# A nanobody against a FeoA family protein, step by step

Our target was a FeoA family protein from Desulfurococcus.

Target sequence: METTLDSAPPGSRVRISSILHHGGWVHRLYQLGVFPGVIVEVVHNEGRGPVVIRVNGSEVVLGKGLARRIVVEQLREETG

Starting nanobody, numbered sequentially along the chain: EVQLVESGGGLVQPGGSLRLSCAASGFSISGYSMAWFRQAPGKEREFVAESLGEGYDLYGASVVGRFTMSRDDSKNTVYLQMNSLRAEDTAVYYCAALRHGSRTTEFDYWGQGTLVTVSS

Modelled complex:
């Protein structure tokens, strides 16, 4: 089930499905390790502010508008 | 000649606010990601904020919720609104520009910096 990163629950892991973009700025996200196929952890998302994700052990803070352009698939493993 | 000129730095008390400006000349910022970095004495340069264009932005974790970046392409200028300042925010702040579509992590242009001192 796909949604956008700005709606992803904190503490969840998601796979990047696509990035909805209109120009060359997307290459900056690729440099940060945020691109289709990558699994990231949602560290913080309070719903009204920036979204914090972890990619390869590093935290990336995305403004809410940018997070809405990143389509994700939630990958829940229900443990305990 | 390409230039980025930062301004607005100064001495401010903890909890205070400052607004930095970076005026660009010699190129149009509309084709660039614009960013702020800072460097405190004895520390490595730290990413602060970046405007990718089209209203999209990134922030460093240490400044999230306190700093807001903005850009005005018609004035060829970017801003950094710094609120709730702390002693740890003391640094020289640099404006930088990276051309859209660049495959490098190195920014193309840098300013000379403006000093922000947060001290009681």
């Amino acid at each position: 089930m796909e949604t956008t990163l700005d709606s992803a629950p904190p503490g969840s892991r998601v796979r990047i499905s696509s990035i909805l973009h209109h120009g060359g700025w997307v290459h900056r996200l690729y440099q940060l390790g945020v691109f289709p196929g990558v699994i990231v952890e949602v560290v913080h998302n309070e719903g009204r502010g920036p979204v914090v994700i972890r990619v390869n052990g590093s935290e990336v803070v995305l403004g809410k508008g940018l997070a809405r352009r990143i389509v994700v698939e939630q990958l829940r493993e229900e443990t305990g | 000649e390409v230039q980025l000129v930062e301004s607005g730095g100064g001495l401010v008390q903890p909890g205070g606010s400052l607004r930095l400006s970076c005026a660009a000349s010699g190129f149009s910022i509309s084709g660039y990601s614009m960013a702020w970095f800072r460097q405190a004495p004895g520390k490595e340069r730290e990413f602060v904020a970046e405007s990718l264009g089209e209203g999209y932005d990134l922030y460093g974790a240490s400044v999230v919720g306190r700093f807001t970046m903005s850009r005005d392409d018609s004035k060829n200028t970017v801003y950094l609104q710094m609120n709730s300042l702390r002693a740890e925010d003391t640094a020289v702040y640099y404006c930088a520009a990276l051309r859209h579509g660049s495959r490098t992590t190195e920014f193309d242009y840098w300013g000379q910096g403006t000093l922000v001192t947060v001290s009681s």

Every structure and binding outcome here was predicted by computer, and none was measured in the lab.

## 1. H100K and G101Y

Here was the takeaway for H100K with G101Y: predicted binding deteriorated. In the incumbent, our best design so far, these CDR3 residues met a target helix. H100 rested against G24 and W25, and G101 made a backbone hydrogen bond to G24. The variant could not be placed reliably. Losing the flat ring or the compact glycine may have spoiled that close approach, and we kept the starting design.

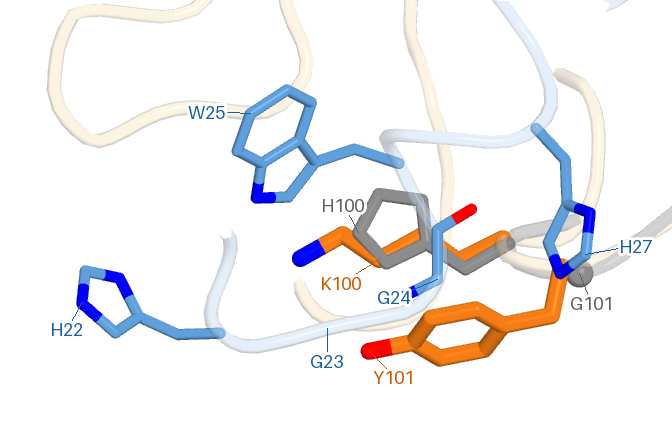
H100K and G101Y overlaid on the earlier pose near target G24 and W25, with old side chains gray, new ones orange and target residues blue. These views use one predicted model apiece and draw its polar contacts as dashes; only those that persist from model to model count as bonds in the text.

## 2. Y56L, L58Q, G101H and T104L

From what the model said, Y56L, L58Q, G101H and T104L together likely diminished binding a great deal. In CDR2, Y56 had lain against the target's W25, G65, L66 and R69, hydrogen bonding to the last, while L58 touched target L62 and L66. In CDR3, G101 had its backbone bond and T104 only grazed target Q31. No dependable pose emerged. Polar glutamine among leucines was one suspect, but four swaps could not be separated.

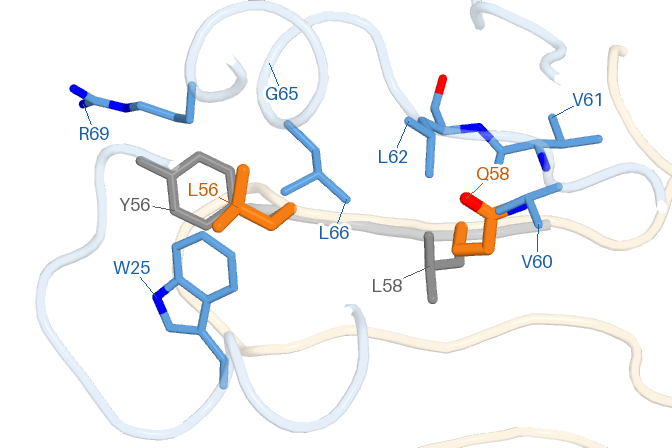
Y56L and L58Q overlaid on the earlier pose, with target W25, L62, L66 and R69.

## 3. Y59N

With Y59N, the expected affinity for the target decreased. Y59, in CDR2, had held V61 on a target strand in two ways, through a backbone hydrogen bond and through packing. The variant's placement was uncertain. Asparagine could offer the same backbone, so the likelier loss was the broad ring covering the valine.

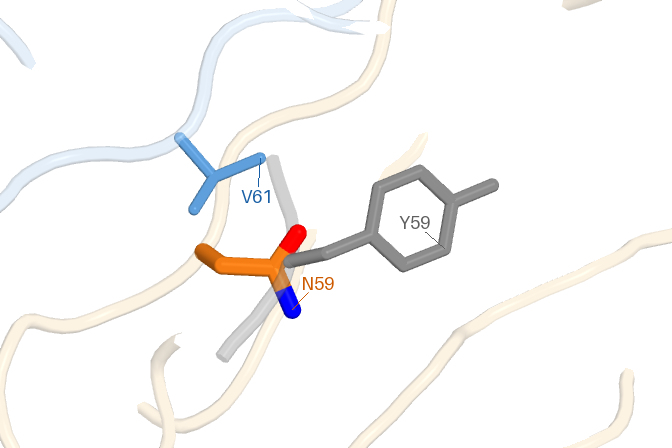
Y59N beside target V61.

## 4. E50N, L58I, L98T and S102P

Here was the call for E50N, L58I, L98T and S102P: predicted binding was down. E50, in CDR2, had formed a salt bridge with the target's R28, which neutral asparagine could not replace, and isoleucine reshaped the hydrophobic contact at 58. In CDR3, L98 had no lasting target contact, and S102 just brushed target H27 and Q31. With no trustworthy pose, the missing charge was only one possible explanation.

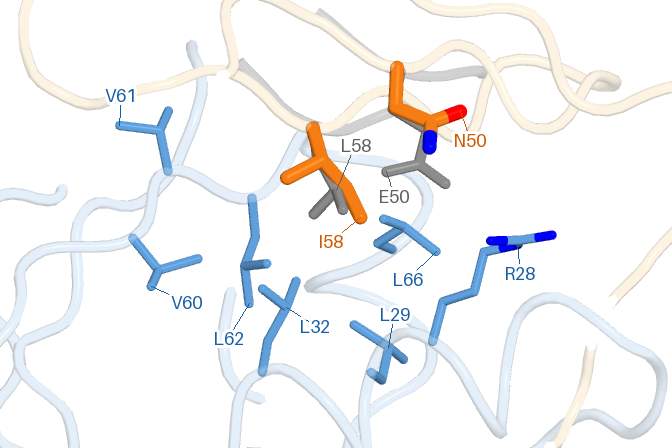
E50N and L58I with target R28, L62 and L66.

## 5. D57T

In this binder, D57T reduced predicted binding. D57, in CDR2, had bonded backbone to backbone with G63 in a target loop, and the variant found no settled position. Threonine has those backbone atoms too, so the contacts did not explain the drop. Perhaps branching next to the main chain disturbed the local shape.

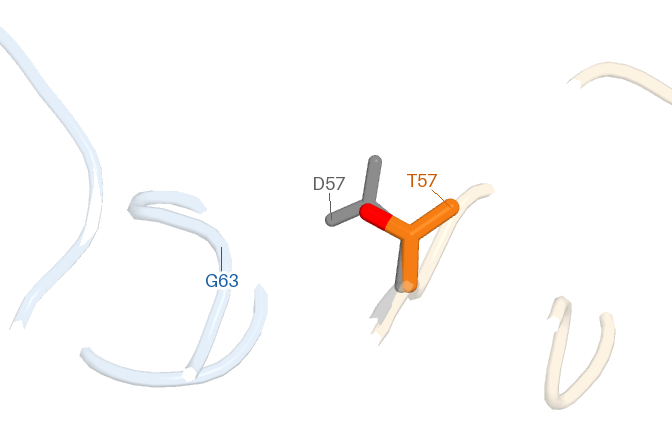
D57T beside target G63.

## 6. L58D

Modelled binding strength for L58D seemed lower than for the incumbent. This time the binder's leucine was changed on its own, and the model could not dock the result with confidence. Think about its neighbours, the target's L62 and L66. Burying a charged aspartate against two leucines would mean giving up water with nothing to pair with in return.

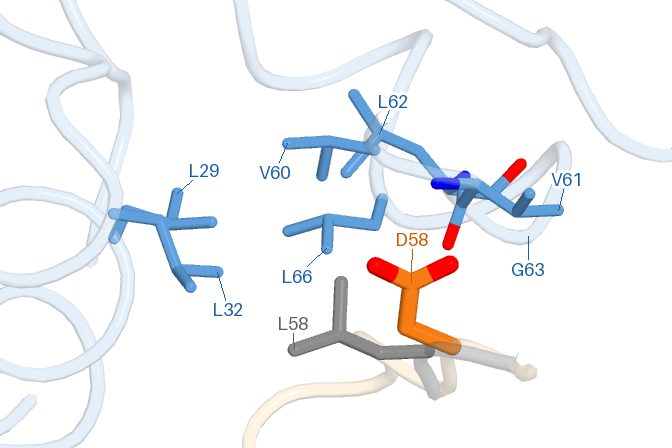
L58D overlaid on the earlier pose near target L62 and L66.

## 7. L58Y

The takeaway for L58Y was that predicted binding deteriorated sharply. Tyrosine offered plenty of nonpolar surface to the target's L62 and L66, yet no reliable complex formed. Its rigid ring was probably too large for the space leucine had filled. Taken with the aspartate, this suggested that the site cared about both shape and polarity.

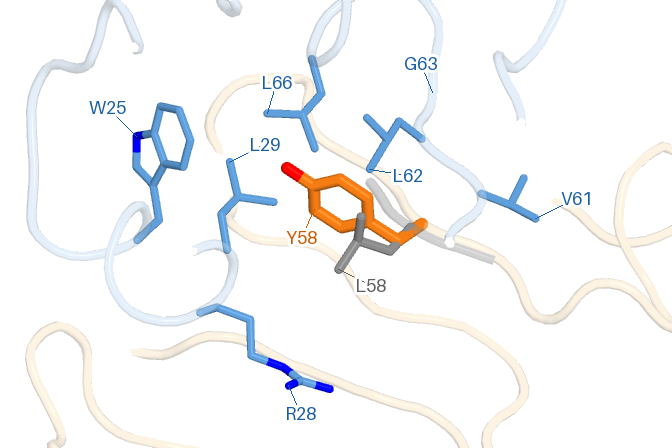
L58Y overlaid on the earlier pose among target W25, L29, L62 and L66.

## 8. H100F

According to the model, H100F likely diminished binding. You might expect phenylalanine to sit comfortably where the binder's histidine had met target G24 and W25, but the pose became uncertain. Histidine's smaller, polar ring may have suited that spot better, although its contacts showed no side-chain hydrogen bond to account for the preference.

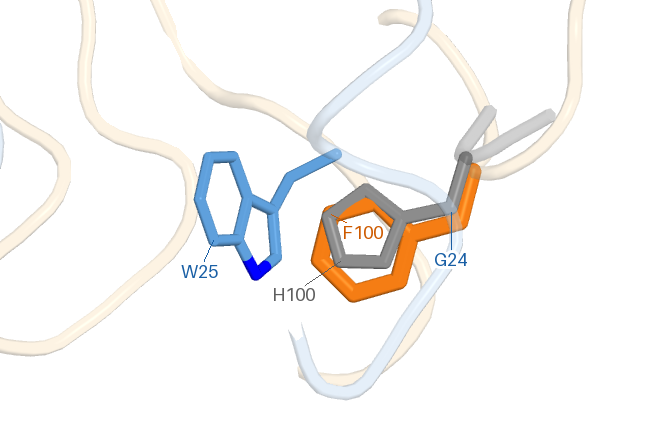
H100F overlaid on the earlier pose beside target G24 and W25.

## 9. L52A, Y56S, L58M and R103E

With L52A, Y56S, L58M and R103E, affinity probably decreased steeply, by the model's estimate. L52, in CDR2, had nestled against the target's W25, R28 and L66, and both Y56 and L58 also touched L66. R103, in CDR3, had barely reached target Q31. The variant lacked a convincing pose. Shrinking two side chains and reshaping a third plausibly hollowed out the hydrophobic centre, but no single swap could be blamed.

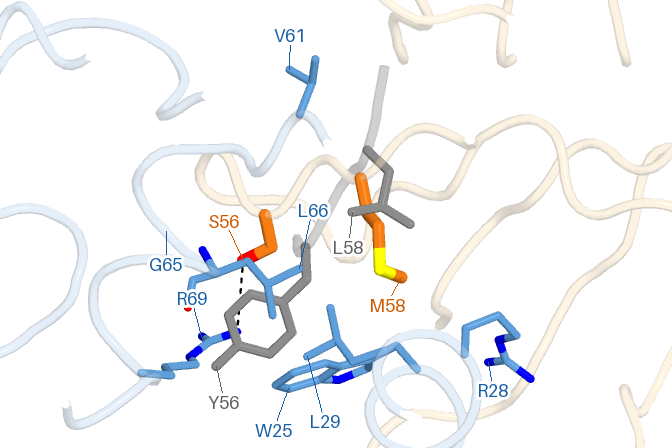
Y56S and L58M with target W25, L66 and R69.

## 10. E50I and Y59D

The call for E50I with Y59D: computed binding was far down. One swap removed the charge that paired with the target's R28, and the other put a small acid where a ring had covered target V61. The model could not position this binder securely. Either mismatch might have contributed, and the starting design remained the incumbent.

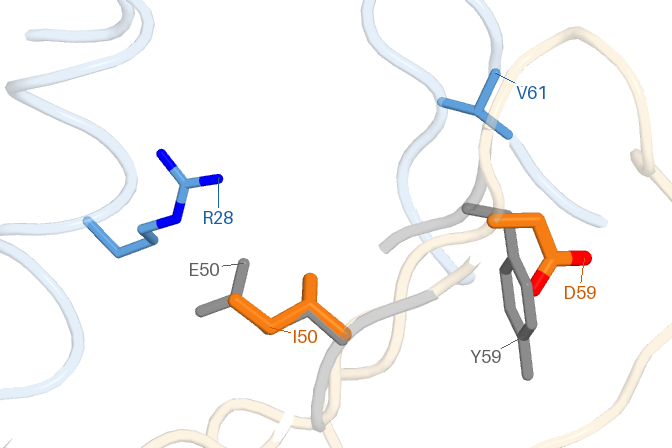
E50I and Y59D overlaid on the earlier pose beside target R28 and V61.

## 11. Y56L and D57E

In this binder, Y56L with D57E boosted predicted binding. L56 touched the same target residues as the tyrosine, W25, G65, L66 and R69, but without the hydrogen bond to R69. E57 kept the backbone bond to target G63. So nonpolar packing appeared sufficient at 56, and leucine there was unlikely to explain step 2 by itself. We could not divide the credit, and both swaps went into the new incumbent.

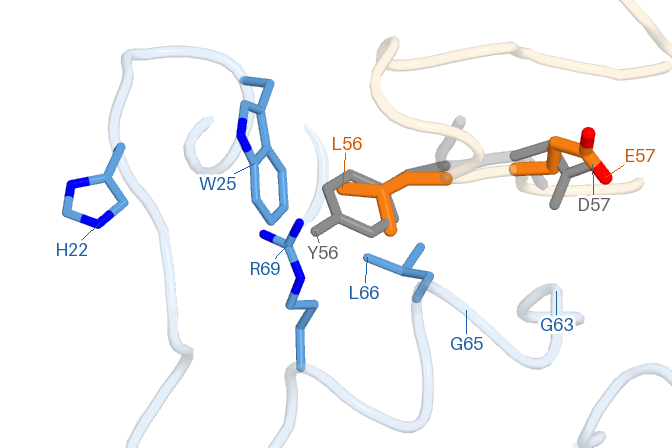
Y56L and D57E with target W25, G63, G65, L66 and R69.

## 12. E57H

Predicted binding strength for E57H seemed higher than for the incumbent. The backbone bond to target G63 survived, and the contact changes appeared elsewhere. The binder's L52 gained target L29, while L56 lost target G65 and T105 eased away from target Q31. That suggested a small resettling of the binder, though it did not show why histidine helped. H57 was carried forward.

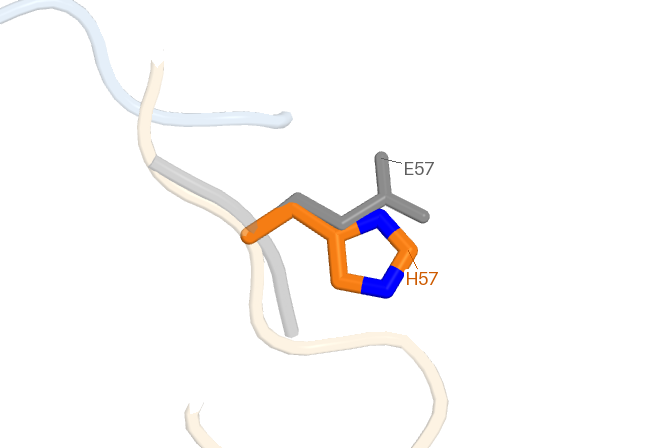
E57H, with no target residue near enough to be drawn.

## 13. G53D

Here was the takeaway for G53D: predicted binding improved. Glycine at this CDR2 position had made no steady contact, whereas aspartate leaned against the target's W25. Adding a side chain may have covered more of the tryptophan, or steadied a flexible loop. No salt bridge appeared, so we had little reason to credit the charge. This became the incumbent.

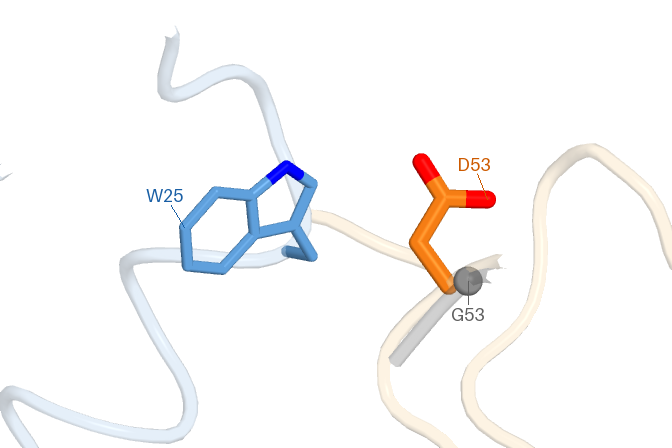
G53D beside target W25.

## 14. S33G, D53N, H57E and T105N

From what the model said, S33G, D53N, H57E and T105N together likely enhanced binding. Position 33, in CDR1, had no steady target contact before or after. N53 still met target W25, so that contact needed no charge, and E57 retained the backbone bond to target G63. N105, in CDR3, skimmed target R28 as well as Q31. These modest differences did not explain the gain or show that undoing H57 helped. All four swaps were kept.

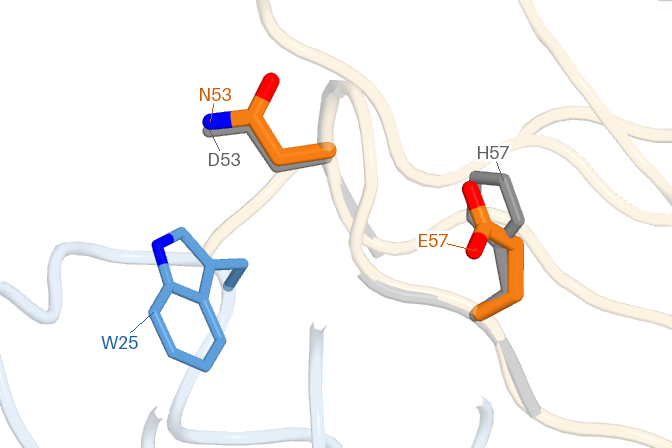
D53N and H57E with target W25.

## 15. E50W, L52Y, N53E and N105D

With E50W, L52Y, N53E and N105D, expected affinity fell a long way. Tryptophan removed the salt bridge to the target's R28, and tyrosine replaced a leucine fitted among target W25, R28, L29 and L66. Acids arrived at the W25 contact and at the interface's edge. There was no credible pose to inspect. Crowding and the lost charge pair were both reasonable suspects, and the incumbent stayed.

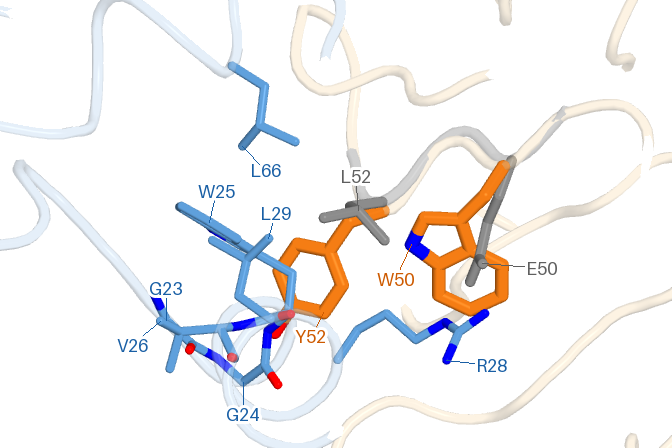
E50W and L52Y overlaid on the earlier pose near target W25, R28, L29 and L66.

## 16. E50D

Here was the call for E50D: predicted binding was down, and by a lot. Notice how little changed, since aspartate kept the negative charge and was only one carbon shorter. Even so, the model no longer placed the binder reliably. Glutamate had both packed against the target's R28 and formed the salt bridge, so its reach probably mattered along with its charge.

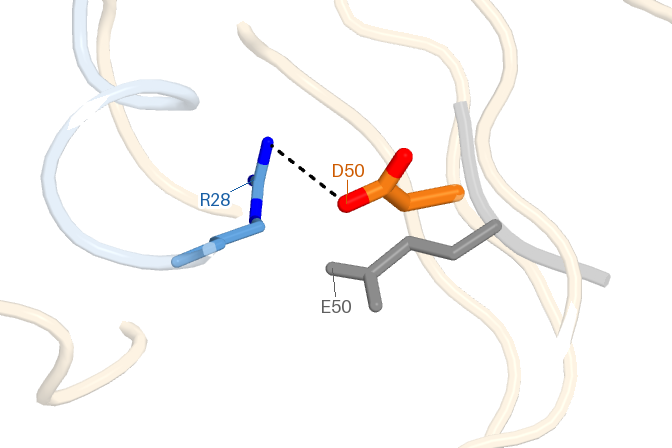
E50D beside target R28.

## 17. G55D and L56S

In this binder, G55D with L56S greatly reduced predicted binding. G55, in CDR2, had lightly touched the target's G65 and L66, and L56 had covered target W25, L66 and R69. The variant's pose was unresolved. Serine probably left that surface poorly covered, as it may have in step 9, but aspartate could also have strained the loop. We kept neither swap.

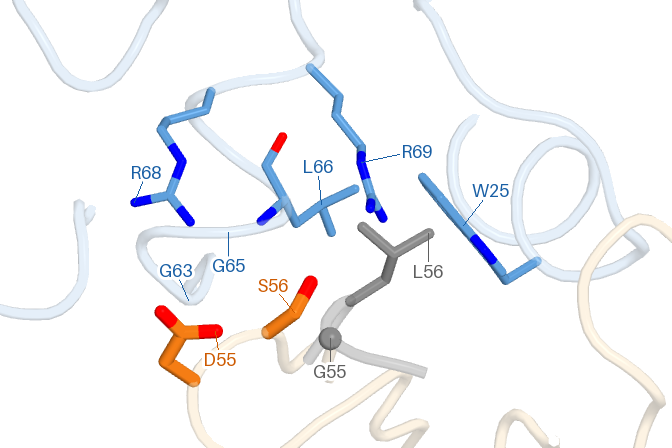
G55D and L56S with target W25, G65, L66 and R69.

## 18. N105Q

Modelled binding strength for N105Q seemed about level with the incumbent. Both amides made only glancing contact with the target's R28 and Q31. At this edge of the interface, an extra carbon apparently found little to gain or disturb, and we stayed with N105.

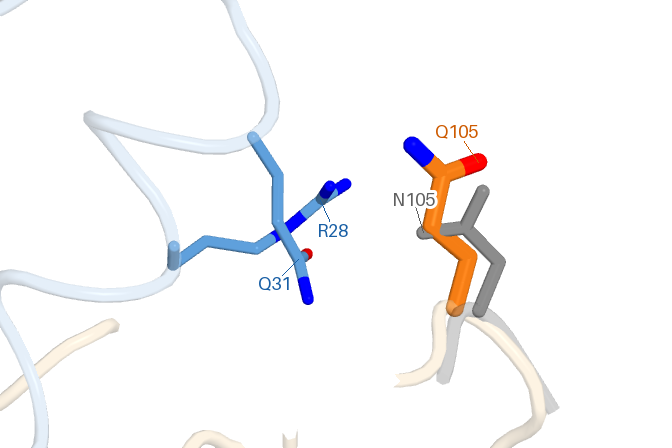
N105Q near target R28 and Q31.

## The resulting design

The best design came from step 14. It differed from the start by S33G, G53N, Y56L, D57E and T105N, had a confidently modelled interface, and was predicted to bind far better.

Final sequence: EVQLVESGGGLVQPGGSLRLSCAASGFSISGYGMAWFRQAPGKEREFVAESLNEGLELYGASVVGRFTMSRDDSKNTVYLQMNSLRAEDTAVYYCAALRHGSRTNEFDYWGQGTLVTVSS

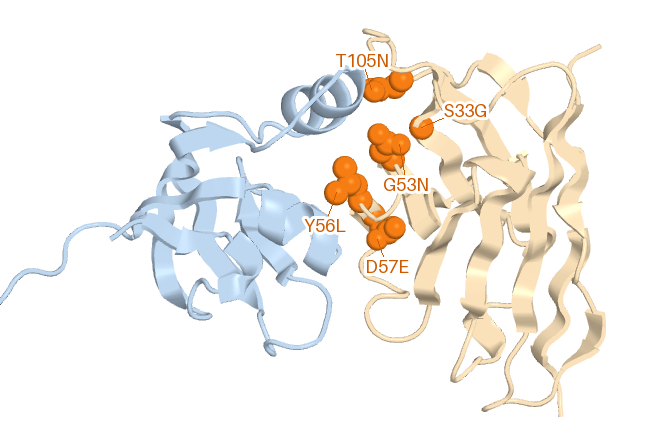
The whole final complex, with the target pale blue, the binder pale orange and side chains that differ from the start as orange spheres.

## What this target wanted

So what should you take home? The predictions favored a closely fitted hydrophobic centre supplied by CDR2. The binder's L52, L56 and L58 all met target L66, with L52 and L56 also covering W25, and L58 reaching L32 and L62. A small side chain at binder position 53, aspartate or asparagine, added contact with W25.

Around that centre, they favored glutamate at 50 for the salt bridge to target R28, and tyrosine at 59, which joined framework V64 against target P50 and V61. Backbone hydrogen bonds tied binder positions 57, 59 and 101 to target G63, V61 and G24, respectively. Glutamate or histidine served at 57, H100 and G101 were best left alone, and either amide was acceptable at 105.

The predictions argued against shortening E50, putting an acid or a large ring at 58, threonine at 57, asparagine at 59 or phenylalanine at 100. Shrinking 52 or 56 also looked risky, although we saw that only alongside other swaps. Above all, they favored side chains of the right length and shape, since matching charge or hydrophobicity alone was not enough.